Swaps in a minibinder against the GntR-family regulator YhcF

The binder covers a patch of YhcF, a DNA-binding transcriptional regulator from Tissierellia, where helices meet short strands and loops. The surface mixes small hydrophobic side chains with polar and charged ones. Every structure and outcome here is computed, so each change in binding is a prediction rather than a measurement.

Target sequence: MDFNEDRPIFLQLAEIFIHELVSGQIKKSEKLPSVREIAKTYKVNPNTVARSIDELVGTGLFEVKRGMGTYVIDDEAIIKEKRRSYIKKRIKTTLEEFENLGIDKSEFINLIMENNNGDNSDSR

Starting binder, 77 residues, the first baseline: PNLSREELEEYVLNFPLIARLLRRGWTAEEVVEYLIEEFGLDESDAEFIVRVAEEAERNGEDPEEVFEREYEEYESQ

The two are predicted to dock like this:
Amino acid sequence: MDFNEDRPIFLQLAEIFIHELVSGQIKKSEKLPSVREIAKTYKVNPNTVARSIDELVGTGLFEVKRGMGTYVIDDEAIIKEKRRSYIKKRIKTTLEEFENLGIDKSEFINLIMENNNGDNSDSR
Amino acid sequence: PNLSREELEEYVLNFPLIARLLRRGWTAEEVVEYLIEEFGLDESDAEFIVRVAEEAERNGEDPEEVFEREYEEYESQ
Repeated sequence: MDFNEDRPIFLQLAEIFIHELVSGQIKKSEKLPSVREIAKTYKVNPNTVARSIDELVGTGLFEVKRGMGTYVIDDEAIIKEKRRSYIKKRIKTTLEEFENLGIDKSEFINLIMENNNGDNSDSR
Repeated sequence: PNLSREELEEYVLNFPLIARLLRRGWTAEEVVEYLIEEFGLDESDAEFIVRVAEEAERNGEDPEEVFEREYEEYESQ
């Protein structure tokens, strides 16, 4: 299964394209496939794709151009700021999950540093 | 070729992108062309969808009420 049944498919589809932008798989001014092509690729109803496109446009990272389709915006600074915000939100969510398990921020950071240092020490 | 009532209603009620494009100054003709090219809809269905969305947006009406009013005439054609 490519989609989680507990969350709306159109949000998950939009997240795929956001992830591709954040990871650099798609770049500023790049054209997304047509609605028909996306629907075929992900095996979803075209209305689901349309809701995803509306979600993407609402982020300010994508726009629909008359006669041309959906594009990533042509503003590298906005893309970089949104990428930073996305990553910070993922870090915050992850820290909250560990805090709920009884692992505070300082302990989490220490465990990360131990794994990196331990890996380097083993390379002796 | 023509979409069912349920499919047409889905486009009107759950497709806020159409309203967004109209608010950004797209003409109805431009949005119809977008639907034909990007979704592969036939022209009459695309025109109906956009007419309902445009009327609801212009008048501040509930899109569902506009859809029900306009669909009876559309299906009779």

Trial 1. G25Q+E38A in the binder, compared with the baseline, produces looser predicted binding, with no reliable pose. The backbone of loop residue Gly25 hydrogen-bonds to target Arg66. Glu38, in helix 3, rests against target Ser34 and Val35 and hydrogen-bonds to the Val35 backbone. Alanine cannot make that side-chain bond, and glutamine may strain the loop, so either swap could be responsible.

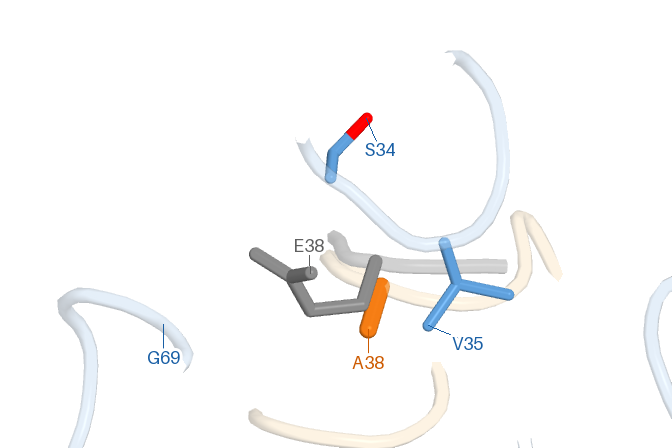
E38A beside target Ser34 and Val35, with the old side chain gray, the new one orange and target residues blue. Throughout, dashed lines are the polar contacts of just the one model drawn; only those that persist from model to model count as bonds in the text.

Trial 2. Assuming the binder acquires L17S+E37D+E38L+F39Y, the complex is expected to be less stable, and its arrangement is uncertain. Binder Leu17, in helix 2, lies against target Ile53, Asp54 and Val64, while Phe39, in helix 3, covers target Val35, Pro46 and Ala50. Serine and tyrosine bring hydroxyls to these mostly hydrophobic spots, and Leu38 lacks a hydrogen-bonding side chain. The costs cannot be separated.

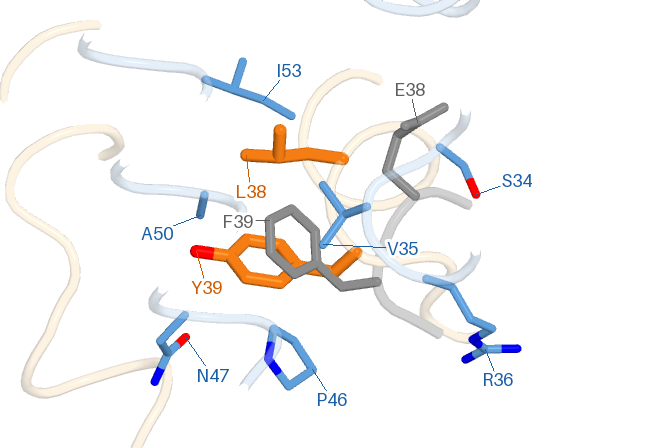
E38L+F39Y near target Ser34, Val35, Pro46 and Ala50.

Trial 3. When E38W is introduced into the baseline, predicted binding declines, and no dependable pose emerges. This lone swap shows that position 38 matters. A bulky indole probably cannot replace a carboxylate as partner to the target's Val35 backbone.

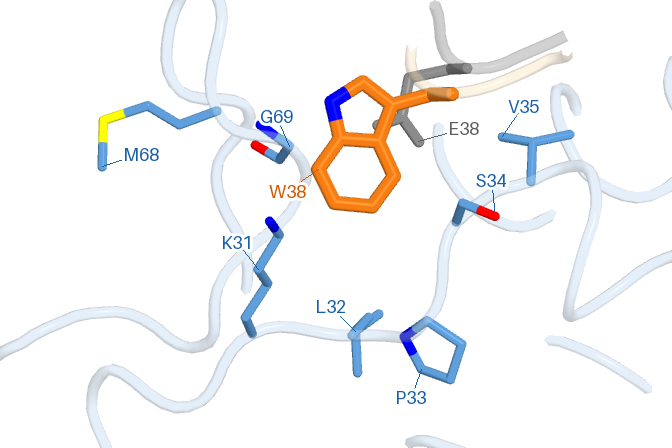
E38W near target Pro33, Ser34, Val35 and Gly69.

Trial 4. Under E10T, the modelled interface becomes neither stronger nor weaker. Glu10, in binder helix 1, leans on target Asn47, and threonine does the same, suggesting that this contact needs neither length nor charge. The baseline keeps Glu10.

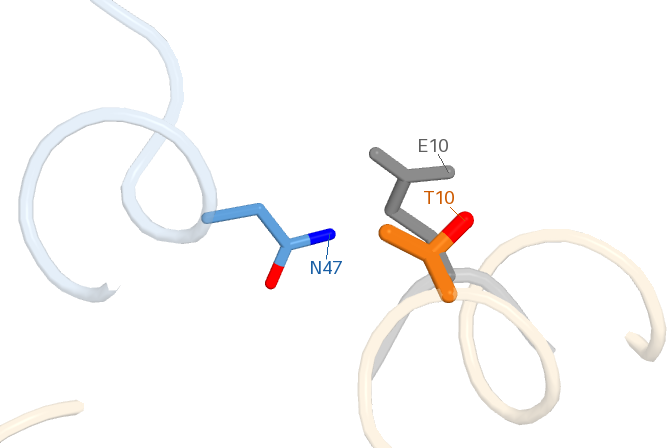
E10T beside target Asn47.

Trial 5. E10D+E30D+E38D+E70H produces tighter predicted binding than the baseline. Binder Asp10 adds a hydrogen bond to target Asn47, and Asp30, in helix 3, keeps the salt bridge to target Arg66. Asp38 retains its predecessor's hydrogen bonds and adds a backbone-to-backbone bond with target Val35. His70 makes no lasting contact, and binder Leu21 and Phe39 loosen from target Val64 and Pro46, respectively. Shorter acids may hold these polar contacts with less flexibility, though no swap is isolated. All four enter the baseline.

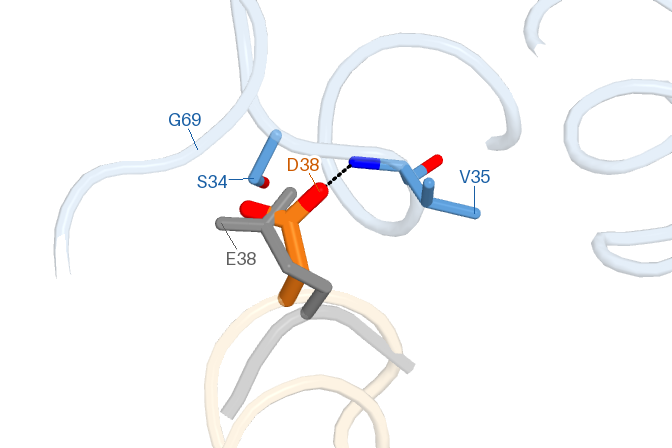
E38D beside target Ser34, Val35 and Gly69.

Trial 6. Assuming the binder acquires F15H+R24L+W26F+E37K, the complex is predicted to be far less stable, with no trustworthy pose. Binder Arg24 and Glu37 only graze the target, whereas loop residue Phe15 sits on target Ala50 and Trp26 spans target Val64, Lys65 and Arg66. A smaller ring at 26 may cover that stretch poorly, and Lys37 could repel target Arg36, but both explanations are tentative.

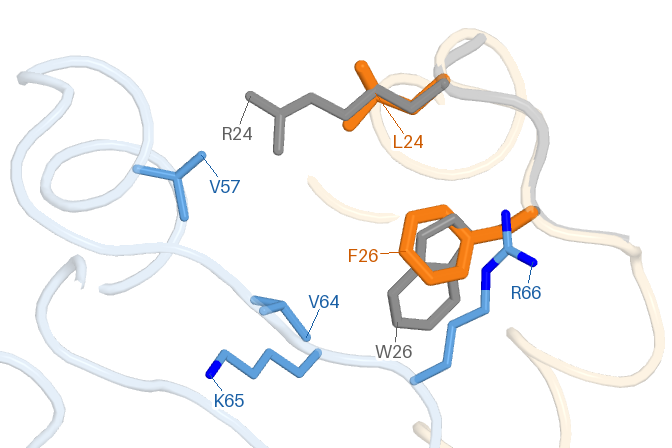
W26F+R24L, laid onto the earlier pose, near target Val57, Val64, Lys65 and Arg66.

Trial 7. When E7K+L21A is introduced, predicted binding declines sharply, and the binder cannot be placed with confidence. Binder Glu7 only brushes target Asn47, as Leu21 does target Val64, so direct contacts do not explain the drop. Leu21 may help support helix 2.

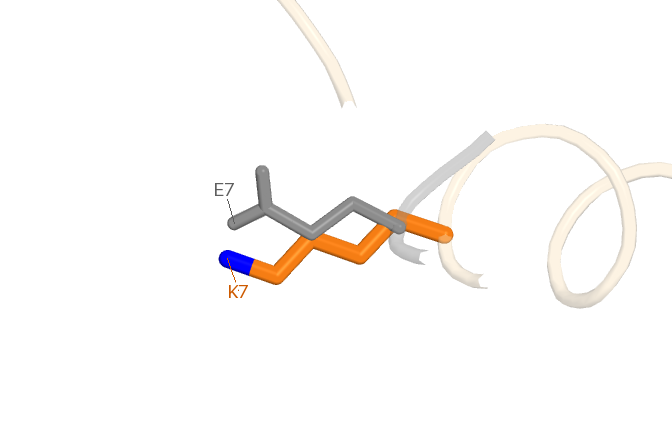
E7K, with no target residue close enough to draw.

Trial 8. Under D10S+P16K+F39M+G40E, the computed interface becomes weaker. Binder Ser10 still hydrogen-bonds to target Asn47 but no longer packs against it, and Lys16 largely gives up proline's contact with target Asp54. Met39 preserves contact with target Val35 and Ala50. Glu40 gains a salt bridge to target Arg36 and binder Leu17 reaches target Val57, but Gly25 loses its bond to target Arg66. The losses apparently outweigh the gains.

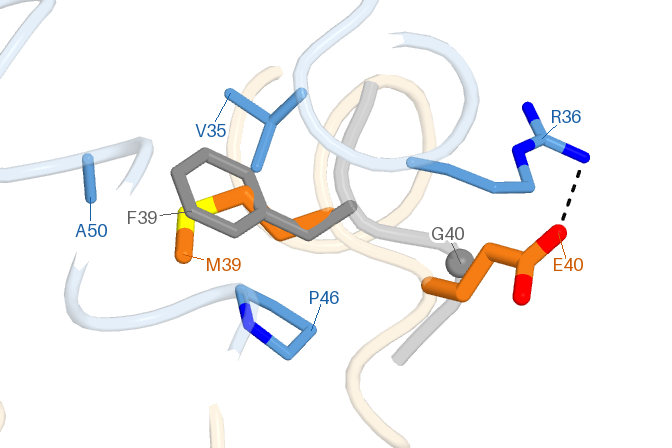
F39M+G40E near target Val35, Arg36, Pro46 and Ala50.

Trial 9. V31I+E64K produces tighter predicted binding. Neither binder position, in helices 3 and 5, touches the target steadily before or after, and Leu17 even loses its backbone hydrogen bond to target Asp54. The contacts offer no explanation; internal packing or overall charge may contribute. Both swaps join the baseline.

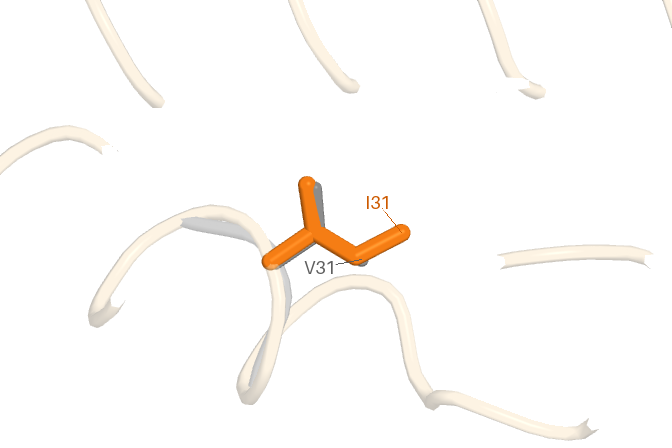
V31I, with no target residue within drawing distance.

Trial 10. Assuming the binder acquires F15N, the complex is expected to be more stable. Phe15 lay on target Ala50, whereas Asn15 packs against target Asn47 and hydrogen-bonds to it, a natural pairing of amides. Binder Asp10 adds a backbone bond to Asn47, Leu17 now covers Ala50, and Phe39 regains target Pro46. Removing the ring plausibly lets these neighbours settle closer. Asn15 is carried forward.

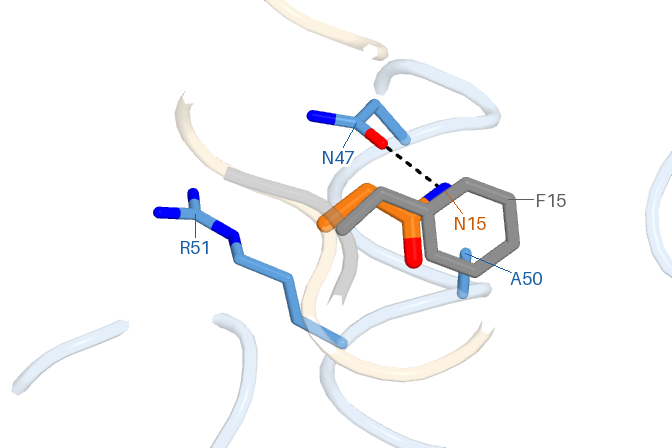
F15N near target Asn47, Ala50 and Arg51.

Trial 11. When Y11V+R24G is introduced, predicted binding declines steeply and the pose shifts. Binder Tyr11, in helix 1, rested on target Asn47, but Val11 meets target Ser106 instead. Gly24 loses arginine's faint contacts. The bond from binder Asn15 to Asn47 disappears, as does the packing of Leu17 on target Ala50 and Phe39 on target Pro46. Valine may be too short to seat helix 1, or glycine may loosen helix 2.

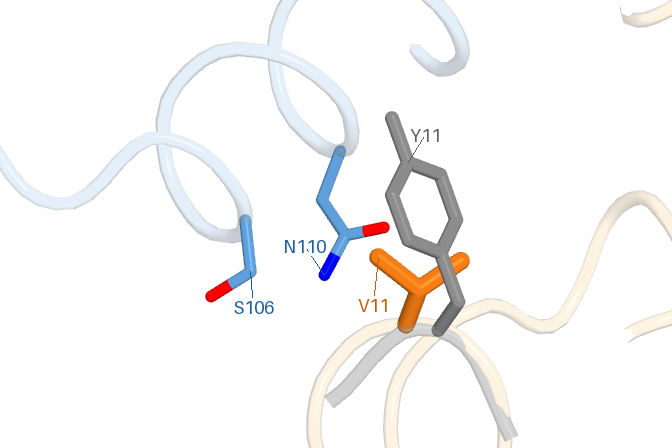
Y11V near target Ser106 and Asn110, with the old binder laid onto the new pose.

Trial 12. Under D10E+Y11L+R24F+F39H, the interface is predicted to become much weaker, and no pose is convincing. Two swaps alter binder residues that hold target Asn47, while His39 offers a polar ring to hydrophobic target Val35, Pro46 and Ala50. Position 24 had little contact to lose. No single swap can be blamed.

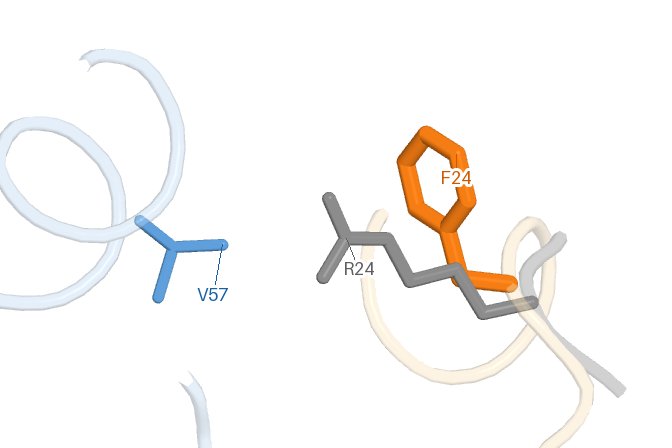
R24F, laid onto the earlier pose, beside target Val57.

Trial 13. L17N produces far looser predicted binding. Binder Leu17 packed against target Ala50, Ile53 and Asp54, and asparagine trades all of this for a hydrogen bond to the Ala50 backbone. That bond probably cannot repay the lost hydrophobic contact and the cost of burying an amide.

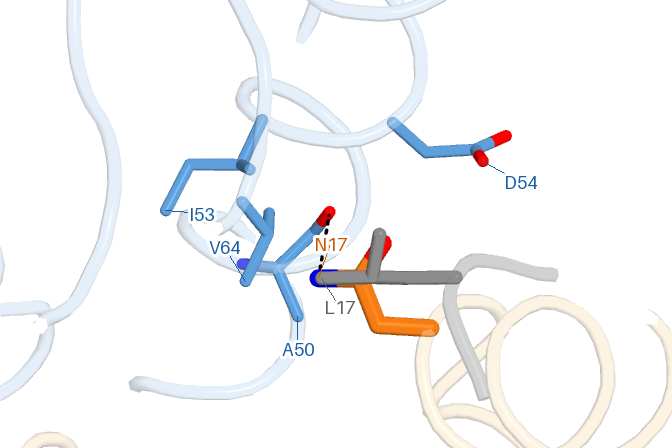
L17N among target Ala50, Ile53, Asp54 and Val64.

Trial 14. Assuming the binder acquires L17V+W26S+D38K+F39Y, the complex is expected to be much less stable, with its geometry in doubt. Val17 has less reach toward target Ile53, and Ser26 has little surface for target Val64 through Arg66. Lys38 reverses the charge facing the target's Val35 backbone, and Tyr39 adds a hydroxyl to a nonpolar contact. Any of these could contribute.

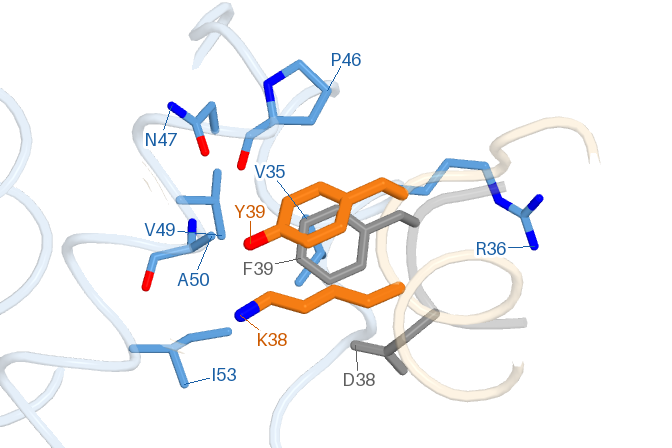
D38K+F39Y, laid onto the earlier pose, near target Val35, Arg36, Pro46 and Ala50.

Trial 15. When N15Q+Y34H is introduced, predicted binding declines. Binder Gln15 only skims target Asn47 and loses the hydrogen bond, perhaps because its amide reaches too far. His34, in helix 3, scarcely meets target Val64, where tyrosine packed. Binder Asp38 gains packing on target Val35, but Leu17, Asp30 and Phe39 each lose some.

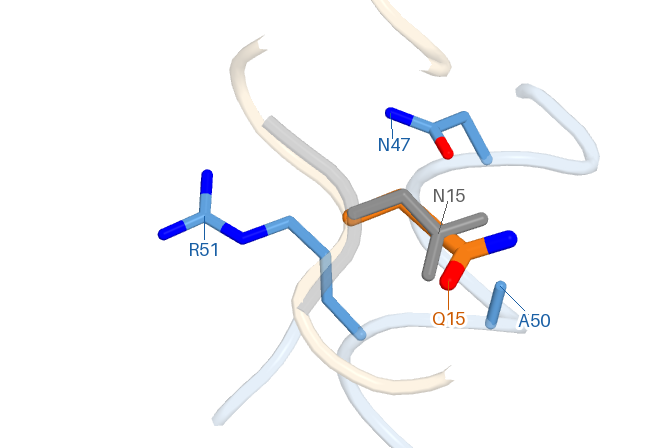
N15Q near target Asn47, Ala50 and Arg51.

Trial 16. Under W26Q+G40E, the modelled interface becomes far weaker. Binder Gln26 hardly reaches target Val64, Lys65 and Arg66, and neighbouring Gly25 loses its bond to Arg66. Leu17 also leaves target Ala50. Glu40 touches target Arg36, this time without a salt bridge. Losing the broad indole is a likely cause, although both trials containing G40E lose the Gly25 bond.

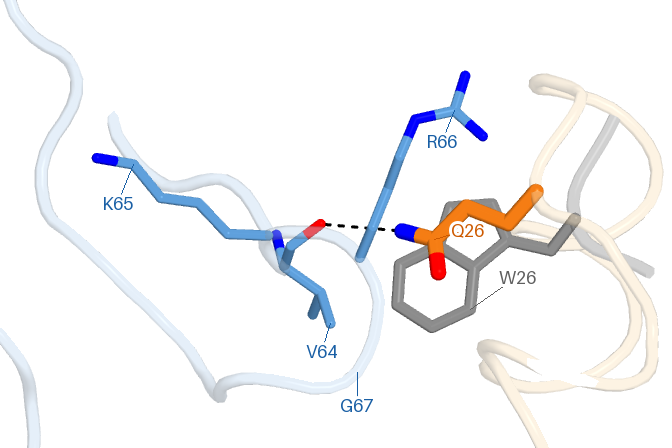
W26Q beside target Val64, Lys65, Arg66 and Gly67.

The best design is the baseline set in trial 10, carrying E10D+F15N+E30D+V31I+E38D+E64K+E70H. It is predicted to bind far better than the start, through a confidently modelled interface.

Final binder: PNLSREELEDYVLNNPLIARLLRRGWTAEDIVEYLIEDFGLDESDAEFIVRVAEEAERNGEDPKEVFERHYEEYESQ

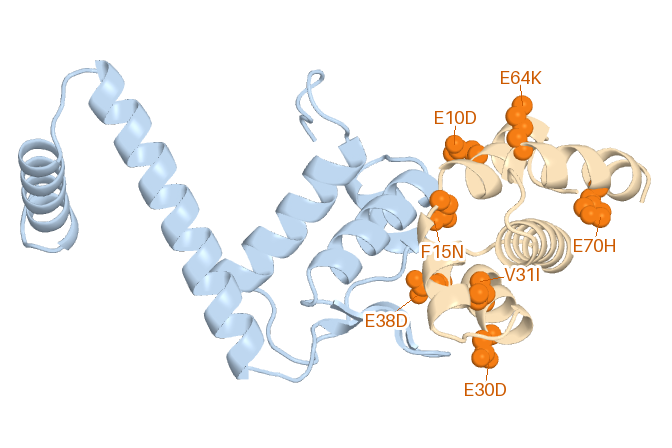
The whole final complex, with the target pale blue, the binder pale orange and side chains that differ from the start as orange spheres.

For this target, the predictions favor a hydrophobic centre bordered by well-placed polar groups. Binder Leu17 covers target Ala50 and Ile53, and Phe39 covers target Val35, Pro46 and Ala50. At the rim, target Asn47 suits short hydrogen-bonding partners, Asn15 and Asp10, with Tyr11 alongside. The target backbone at Val35 and Arg36 suits an acid at binder position 38, aspartate in the best design.

Along target Val64 through Arg66, the models retain aromatic Trp26 and Tyr34, the Gly25 backbone bond and a salt bridge from Asp30. Binder Pro16 and Arg20, the latter never varied, engage target Asp54.

The clearest things to avoid, each tested alone, are asparagine at binder position 17 and tryptophan at 38. Combined swaps also caution against shrinking Tyr11, Leu21 or Trp26, lengthening Asn15, or making Phe39 more polar. A new hydrogen bond or salt bridge appears most useful when the surrounding packing survives.